# Side-chain requirements of a minibinder against ribosomal protein bL17

The target was the large ribosomal subunit protein bL17 from Coprothermobacter.

Target sequence: MKHRVDGRKLGRKTEARIALLRTLSKQLVIHGEVETTLPKAKELKRFADKLVTHAKSKELHDIRLVEKHLGDRELVKKLTDEIAPRFAEVNGGYTTVLKTGFRKGDGAPTAIVRWSK

Starting binder sequence: DQIERLFYRVDRYQKLELRVARQLRKNKAKERKVPKFYPKPGDRKKKRRVQRIIRAKIKKNEKQLKRIYKKIKRYLRKLEREFDDDDDDDDDD

Modelled complex:
């Protein structure tokens, strides 16, 4: 679904875009928040919300998808055992995007993505 | 390829981050158990010495994590520039 973004500007290799989202997701799991550019924060929000949905499911297929993206058993356990349970009674909205201004060097709009709880 | 090298460096630093975080957790657990290993009043000097050593390790781990995180953020910023230039063309205005 997300790899159907049709902009040629996002049309580097789909693999590289997914790798960046995986990298940002790992930082989000490790720290509870991550700062990036606003466009990437919006993408990360959608990507990370899906990871939480899979982690809440606890079905084998869903956990394998989380493992595929996080690549580390400790991170998978943290998402499934510590983070996802915070959202047991909520459907969606697991991450929040907060605009933080502009980056000094290039003026790019920035945001923090964090767990809503 | 520059992008691949950046991903490799970030991946290595993220793995290091997890290892140091694991060490920190273990050291905090050891700190909590120290009174159980030195219950006698006569062990008070040794207990304080061991606590001091463990607390120094905890402080070192926390400093390491701050440095690692700063490096990860720096490399992520470089990666983001590679993709954000592409995103700046979503000219909906």
């Amino acid at each position: 679904m997300k790899h159907r973004v049709d902009g040629r500007k996002l049309g580097r290799k789909t693999e590289a875009r997914i790798a960046l989202l995986r990298t940002l997701s790992k930082q989000l799991v490790i720290h509870g928040e991550v700062e990036t550019t606003l466009p990437k924060a919006k993408e990360l929000k959608r990507f990370a919300d899906k990871l939480v949905t899979h982690a809440k499911s606890k079905e084998l297929h869903d956990i394998r998808l989380v493992e595929k993206h996080l690549g580390d058993r400790e991170l998978v356990k943290k998402l499934t055992d510590e983070i996802a349970p915070r959202f047991a009674e909520v459907n969606g909205g697991y991450t929040t995007v907060l605009k933080t201004g502009f980056r000094k060097g290039d003026g790019a709009p920035t945001a923090i993505v964090r767990w809503s709880k | 390829d520059q992008i691949e090298r950046l991903f490799y460096r970030v991946d290595r630093y993220q793995k290091l981050e997890l290892r140091v975080a694991r060490q920190l957790r273990k050291n905090k657990a050891k700190e909590r158990k120290v009174p159980k290993f030195y219950p006698k009043p006569g062990d008070r000097k040794k207990k304080r010495r061991v606590q001091r050593i463990i607390r120094a390790k905890i402080k070192k781990n926390e400093k390491q994590l701050k440095r690692i995180y700063k490096k990860i953020k720096r490399y992520l910023r470089k990666l983001e520039r590679e993709f954000d230039d592409d995103d700046d063309d979503d000219d909906d205005d």

All structures and effects reported here came from computational prediction, and none was measured.

## The binder helices near target I30 and L20

The first step combined E17L in helix 1 with R81N in helix 2. Binder E17 had hydrogen-bonded to target Q27 and H31 and packed against I30 and H31, whereas R81 only grazed target R103 and D106. Following these edits, the binder was predicted to bind far less tightly than the starting design, which remained the template (the best design so far). L17 retained only the I30 contact, and N81 hydrogen-bonded to R103. Binder Q14 also lost its hydrogen bond to the backbone of target T23, and binder L18 left I30. Leucine may have disturbed the seating of helix 1, although the two edits could not be separated.

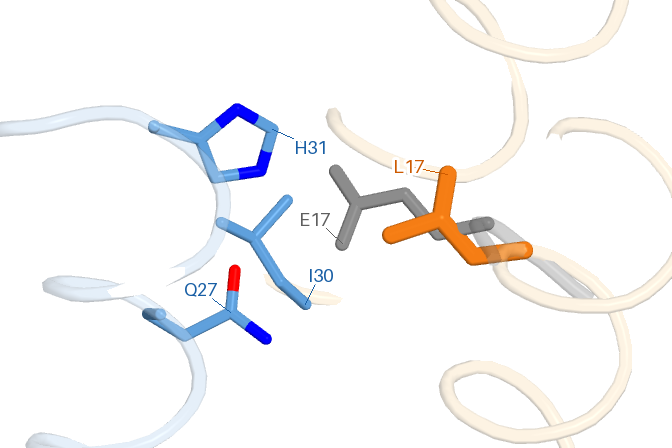
E17L with target Q27, I30 and H31, showing the old side chain in gray, the new one in orange and target residues in blue. Throughout, dashed lines are the polar contacts of just the one model drawn; the discussion ignores those that don't recur across predictions.

The next step paired Q14Y with F83Y. Binder Q14 had bonded to the T23 backbone and lain against target K26, while F83 in helix 2 rested on target A16 and L20. Our calculations indicated that the pair strongly disfavored complex formation. No reliable pose emerged, so crowding by either tyrosine remained only a conjecture.

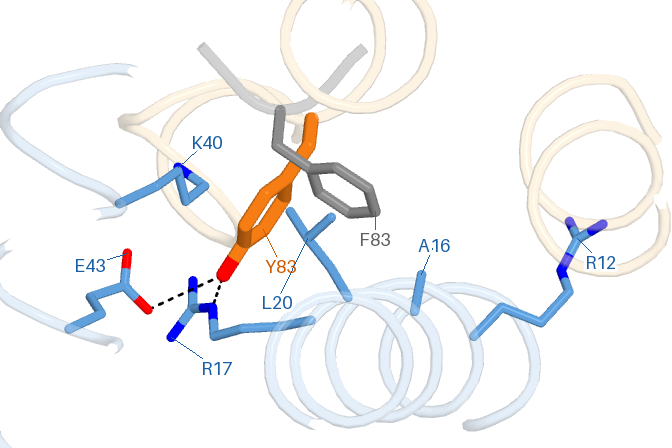
F83Y with target R12, A16, R17, L20, K40 and E43.

## The acidic end of helix 2 and the start of helix 1

D84Y replaced a helix 2 aspartate that formed a salt bridge with target R103. With this edit, the binder likely ranked alongside the template, which was retained. Y84 merely brushed target A108 and P109. The lost salt bridge thus appeared dispensable, perhaps because binder E80 also paired with R103 in the template.

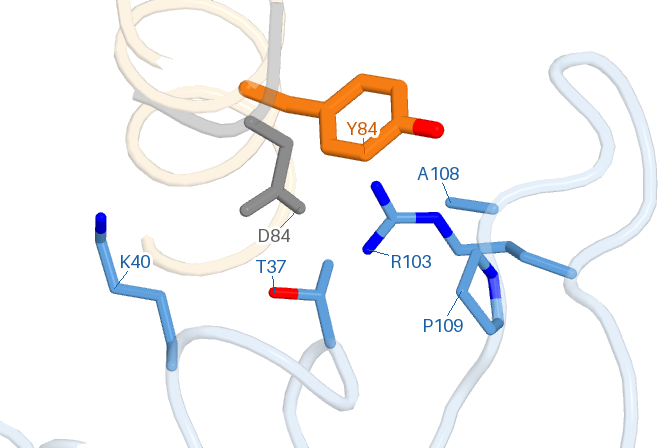
D84Y with target T37, K40, R103, A108 and P109.

F7Y added a hydroxyl to a helix 1 ring that packed on target A19 and L20. For the binder carrying it, predicted association was disfavored relative to the template. Y7 kept A19 but lost L20, and a new contact between binder F83 and target R17 did not compensate. This nonpolar patch probably accommodated a polar group poorly.

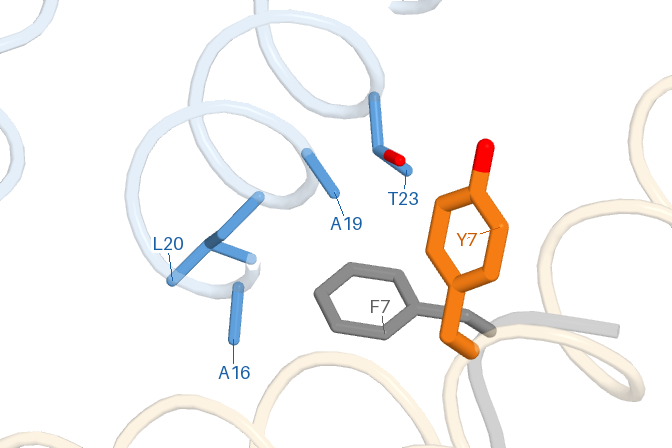
F7Y with target A16, A19, L20 and T23.

D89E lengthened an acidic residue of helix 2 that had no persistent contact with the target. Predicted affinity stayed about the same, and the edit was not kept. E89 was equally detached, as expected for a conservative exchange outside the interface.

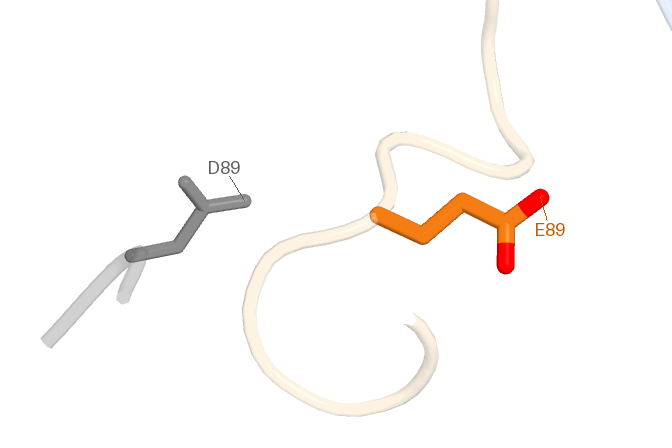
D89E, with the old binder overlaid on the new pose and no target residue near enough to draw.

I3W and I72H were introduced together. Binder I3 in helix 1 made no stable contact, while binder I72 in helix 2 packed against target Q27. Following these edits, binding was expected to be much weaker than for the template. The complex could not be modelled with confidence. A polar histidine may have spoiled the packing at Q27, but the bulky tryptophan could also have been responsible.

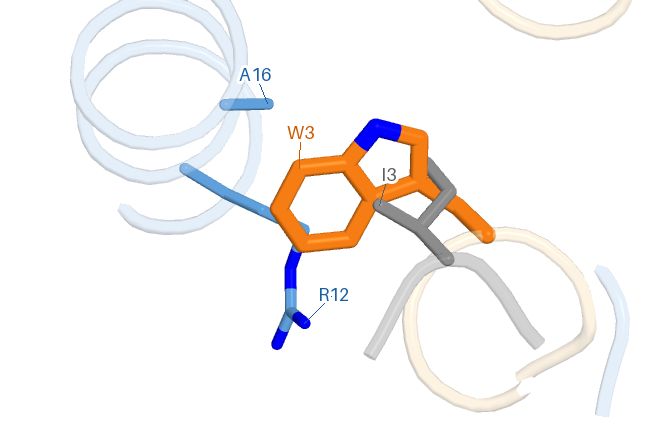
I3W with target R12 and A16.

## Helix 2 from target T23 to the basic patch

The following step made V10A and L76W. Binder V10 in helix 1 had rested on target T23, and L76 in helix 2 on T23 and L24. Our calculations indicated that this combination heavily disfavored the complex. A10 scarcely reached T23, whereas W76 spread across target L20, T23, L24, Q27 and V34. A wider footprint therefore did not ensure a better design. The indole may have been too large, the alanine too small, or both.

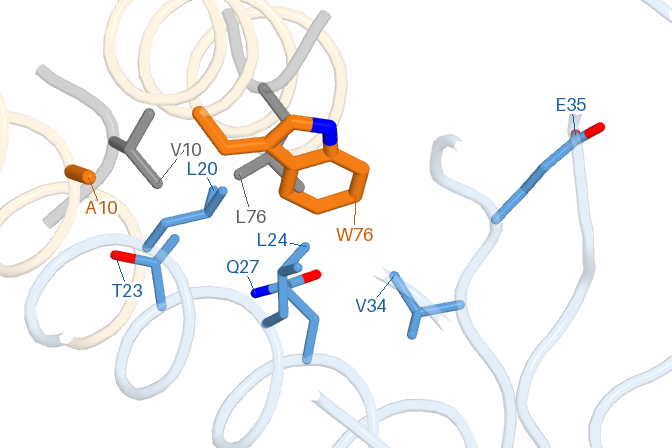
L76W and V10A with target L20, T23, L24, Q27, V34 and E35.

F83Y was then revisited with R81Y, altering the binder ring on target A16 and L20 and the arginine at the margin of target R103 and D106. With both tyrosines, the binder likely ranked below the template. Y81 hydrogen-bonded to R103 and packed on R103 and D106. Y83 left A16 and L20 to lie against target R17 and K40, forming a hydrogen bond to R17. These polar gains plausibly failed to repay the lost hydrophobic packing. Both designs containing F83Y fared worse, though neither tested it alone.

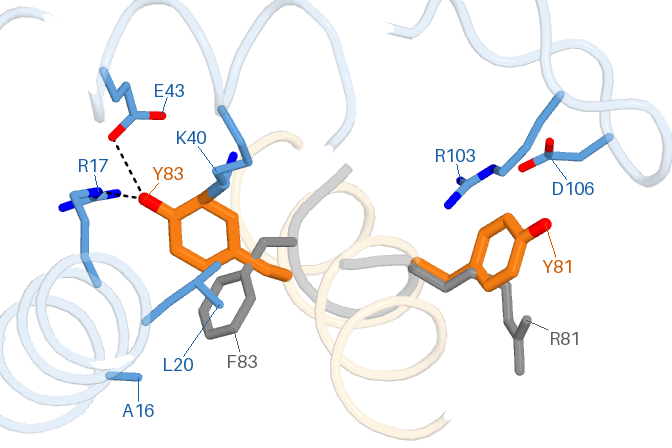
F83Y and R81Y with target A16, R17, L20, K40, E43, R103 and D106.

D86E extended another helix 2 aspartate with no lasting target contact. For this variant, computed association was on par with the template, which stayed in place. E86 only skimmed target K13, presumably too loosely to matter.

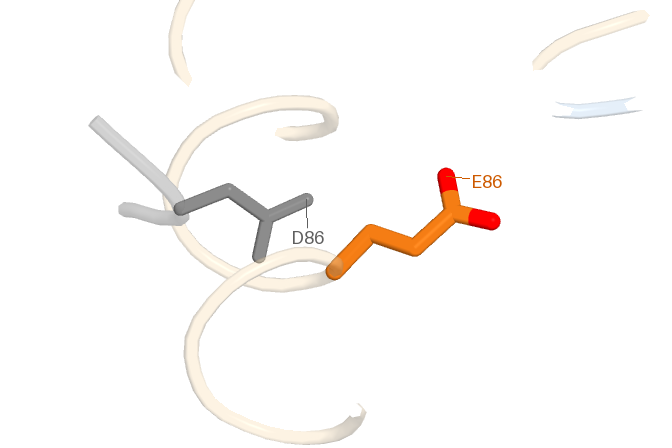
D86E, with the old binder superposed on the new pose and no target residue within drawing range.

## Helix 1 along target K26, I30 and E74

D11E was combined with E17P. Binder D11 had formed a salt bridge with target K26, and E17 had engaged target Q27, I30 and H31. Predicted affinity for the double variant fell sharply. The pose shifted, leaving E11 barely in reach of K26 and P17 barely in reach of I30. Binder K15 and K73 gained salt bridges to target D72 and E35, respectively. However, binder Q14 lost its bond to the T23 backbone, L18 its packing on target D72, and R22 its packing on target E74. Proline lacks the amide hydrogen needed within a helix and was the likelier cause, although D11E may have contributed.

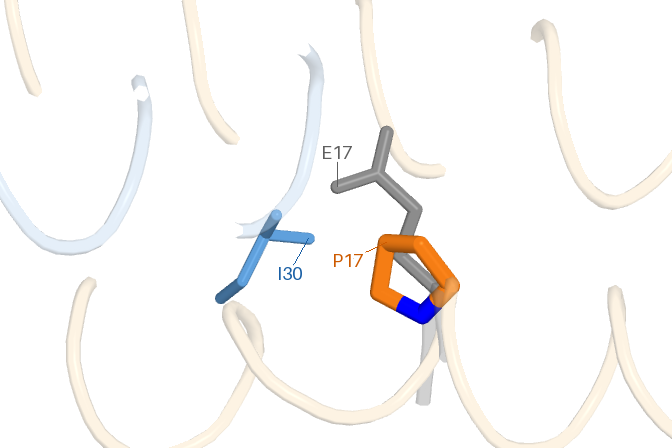
E17P with target I30, the old binder overlaid on the new pose.

E17A, made alone, removed the same glutamate's capacity to hydrogen-bond with target Q27 and H31. Following this edit, the binder was predicted to bind more tightly, and it became the new template. A17 hardly touched target I30, but the pose shifted. Binder Q14 now hydrogen-bonded to Q27 and packed on I30, while L18 exchanged target D72 for E74. A small, helix-favoring residue apparently let its neighbors settle against the target, which bulky leucine and helix-breaking proline may not have allowed. The glutamate's lost hydrogen bonds alone were therefore unlikely to explain the earlier declines.

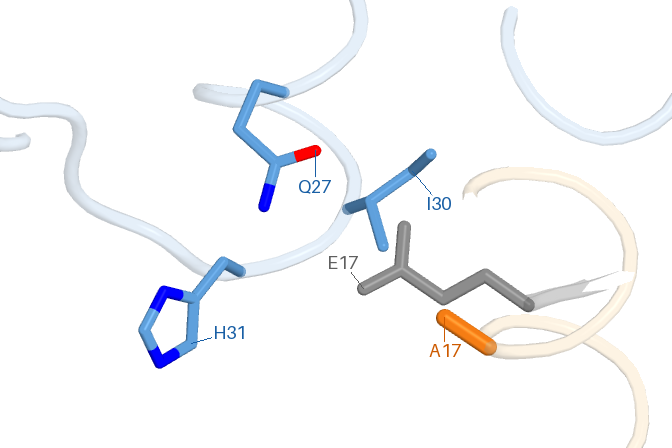
E17A with target Q27, I30 and H31.

On this template, R49K and D88A were made in helix 2. Binder R49 had no regular target contact, whereas D88 formed a salt bridge with target K13. Our calculations indicated that the pair was roughly neutral toward complex formation, and it was not carried forward. Neither new residue engaged the target consistently. The K13 bridge seemed to contribute little, as is common for exposed ion pairs.

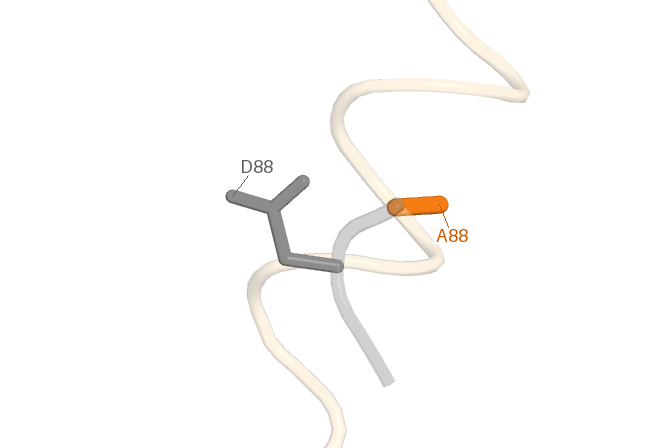
D88A, with the old binder superposed on the new pose and no target residue close enough to show.

L18K put a charge in place of the binder leucine that packed on target I30, E74 and L75. With L18K, the binder likely ranked far below the template. K18 formed a salt bridge with target D72 but gave up that packing. Although binder L76 gained contact with target T23, helix 1 lost the V10 packing on T23, the D11 bridge to K26 and the Q14 bond to the T23 backbone. Position 18 thus appeared to be a hydrophobic anchor for the helix, despite the acidic residues around it.

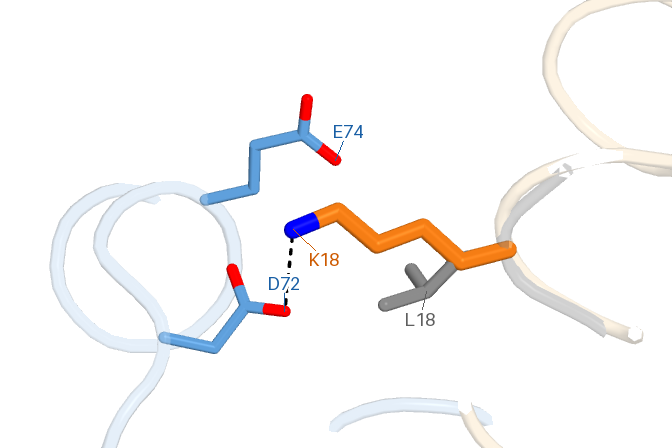
L18K with target D72 and E74, the old binder overlaid on the new pose.

## The nonpolar anchors and the acidic tail

F7N was paired with D90N. In the template, binder F7 covered target A19, L20 and T23, while D90 only grazed target K9. For the binder carrying both asparagines, modelled association was strongly disfavored. N7 hydrogen-bonded to T23 but lost the ring's packing, and N90 lightly touched target K13. Relief of a like-charge approach between binder D84 and target D106 did not offset this. Given the result with F7Y, loss of the nonpolar ring was the more probable cause.

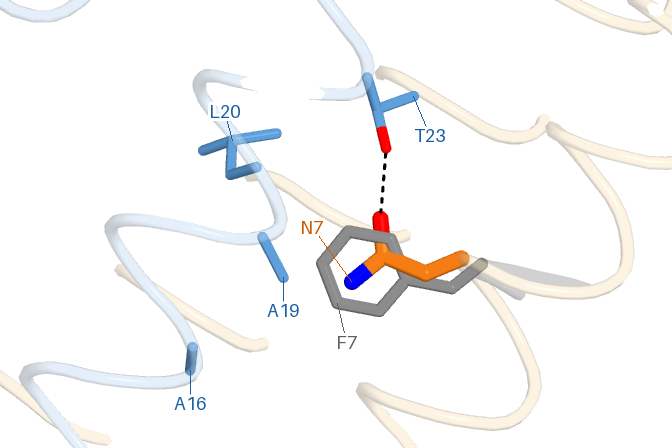
F7N with target A16, A19, L20 and T23.

Another step introduced L18I and Y69I. Binder L18 had packed on target I30, E74 and L75, and Y69 in helix 2 on target H31. Predicted affinity went up, and this variant became the template. I18 kept the leucine's partners and added target D72, while I69 still lay against H31. Binder D84 gained a salt bridge to target K40, whereas K73 lost its bridge to target E35 and E80 its packing on target L20. Unlike lysine, isoleucine preserved the hydrophobic anchor at position 18 and may have fitted it better, but the gain could not be assigned to either edit.

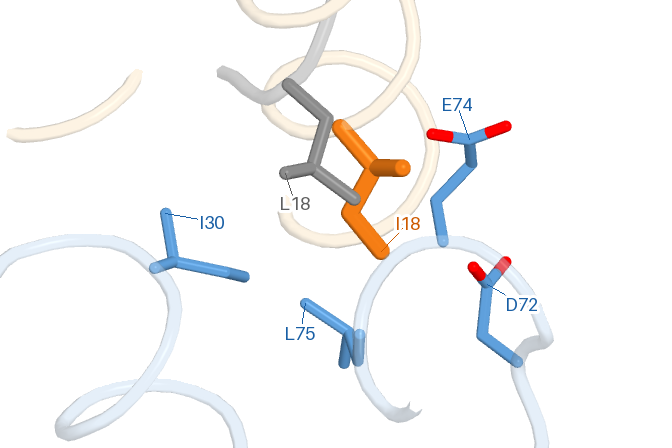
L18I with target I30, D72, E74 and L75.

D92R and D93Q changed the binder's terminal loop, where D92 had no stable contact and D93 just reached target R4. Following these edits, the binder was expected to bind about as tightly as the template, and they were not adopted. Neither new residue held a target contact, suggesting that the tip of the tail lay outside the working interface.

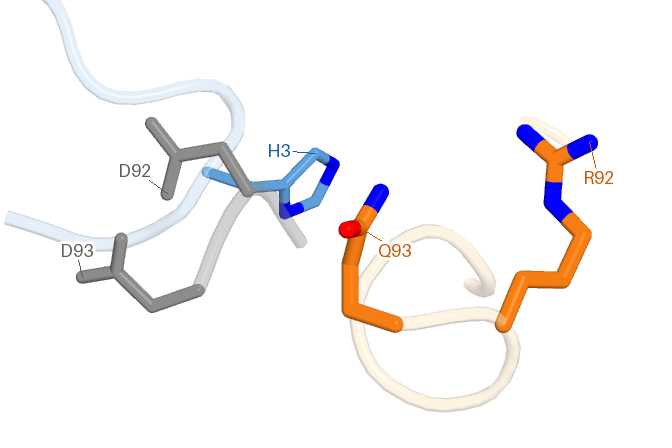
D93Q and D92R with target H3, the old binder superposed on the new pose.

## The interface as a whole

The best design carried E17A, L18I and Y69I. It was predicted to bind better than the starting design, with a confidently modelled interface.

Final binder sequence: DQIERLFYRVDRYQKLAIRVARQLRKNKAKERKVPKFYPKPGDRKKKRRVQRIIRAKIKKNEKQLKRIIKKIKRYLRKLEREFDDDDDDDDDD

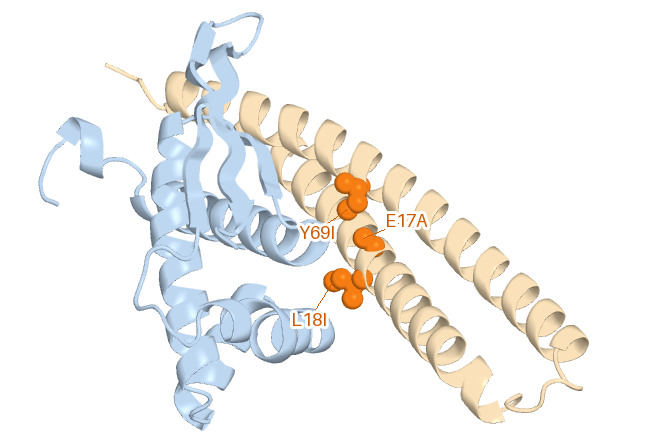
The final complex, with the target in pale blue, the binder in pale orange and side chains differing from the start as orange spheres.

The predictions favored a nonpolar core formed by both binder helices. F7 and F83 covered the target surface around A16, A19 and L20, joined by L79 on L20. V10 met target T23, I72 and L76 lay along Q27, and L76 also reached L24. An aliphatic residue at binder position 18 suited target I30 and L75, and isoleucine at 69, introduced together with I18, was compatible with H31. The clearest single-edit gain came from a small alanine at position 17.

Polar contacts bordered this core. Binder Q14 bonded to the target T23 backbone, a link lost in several poorly ranked designs. Binder D11 paired with target K26, R22 and R25 paired with E74, and E80 bonded to T36, though none was tested in isolation. The acidic residues from position 84 onward appeared largely tolerant of change.

The predictions argued against polar groups at position 7 and lysine at 18. Less certainly, because these edits came in pairs, they disfavored leucine or proline at 17, tyrosine at 14 or 83, histidine at 72, tryptophan at 3 or 76, and alanine at 10. Overall, they favored preserving close hydrophobic packing over trading it for a new hydrogen bond or salt bridge.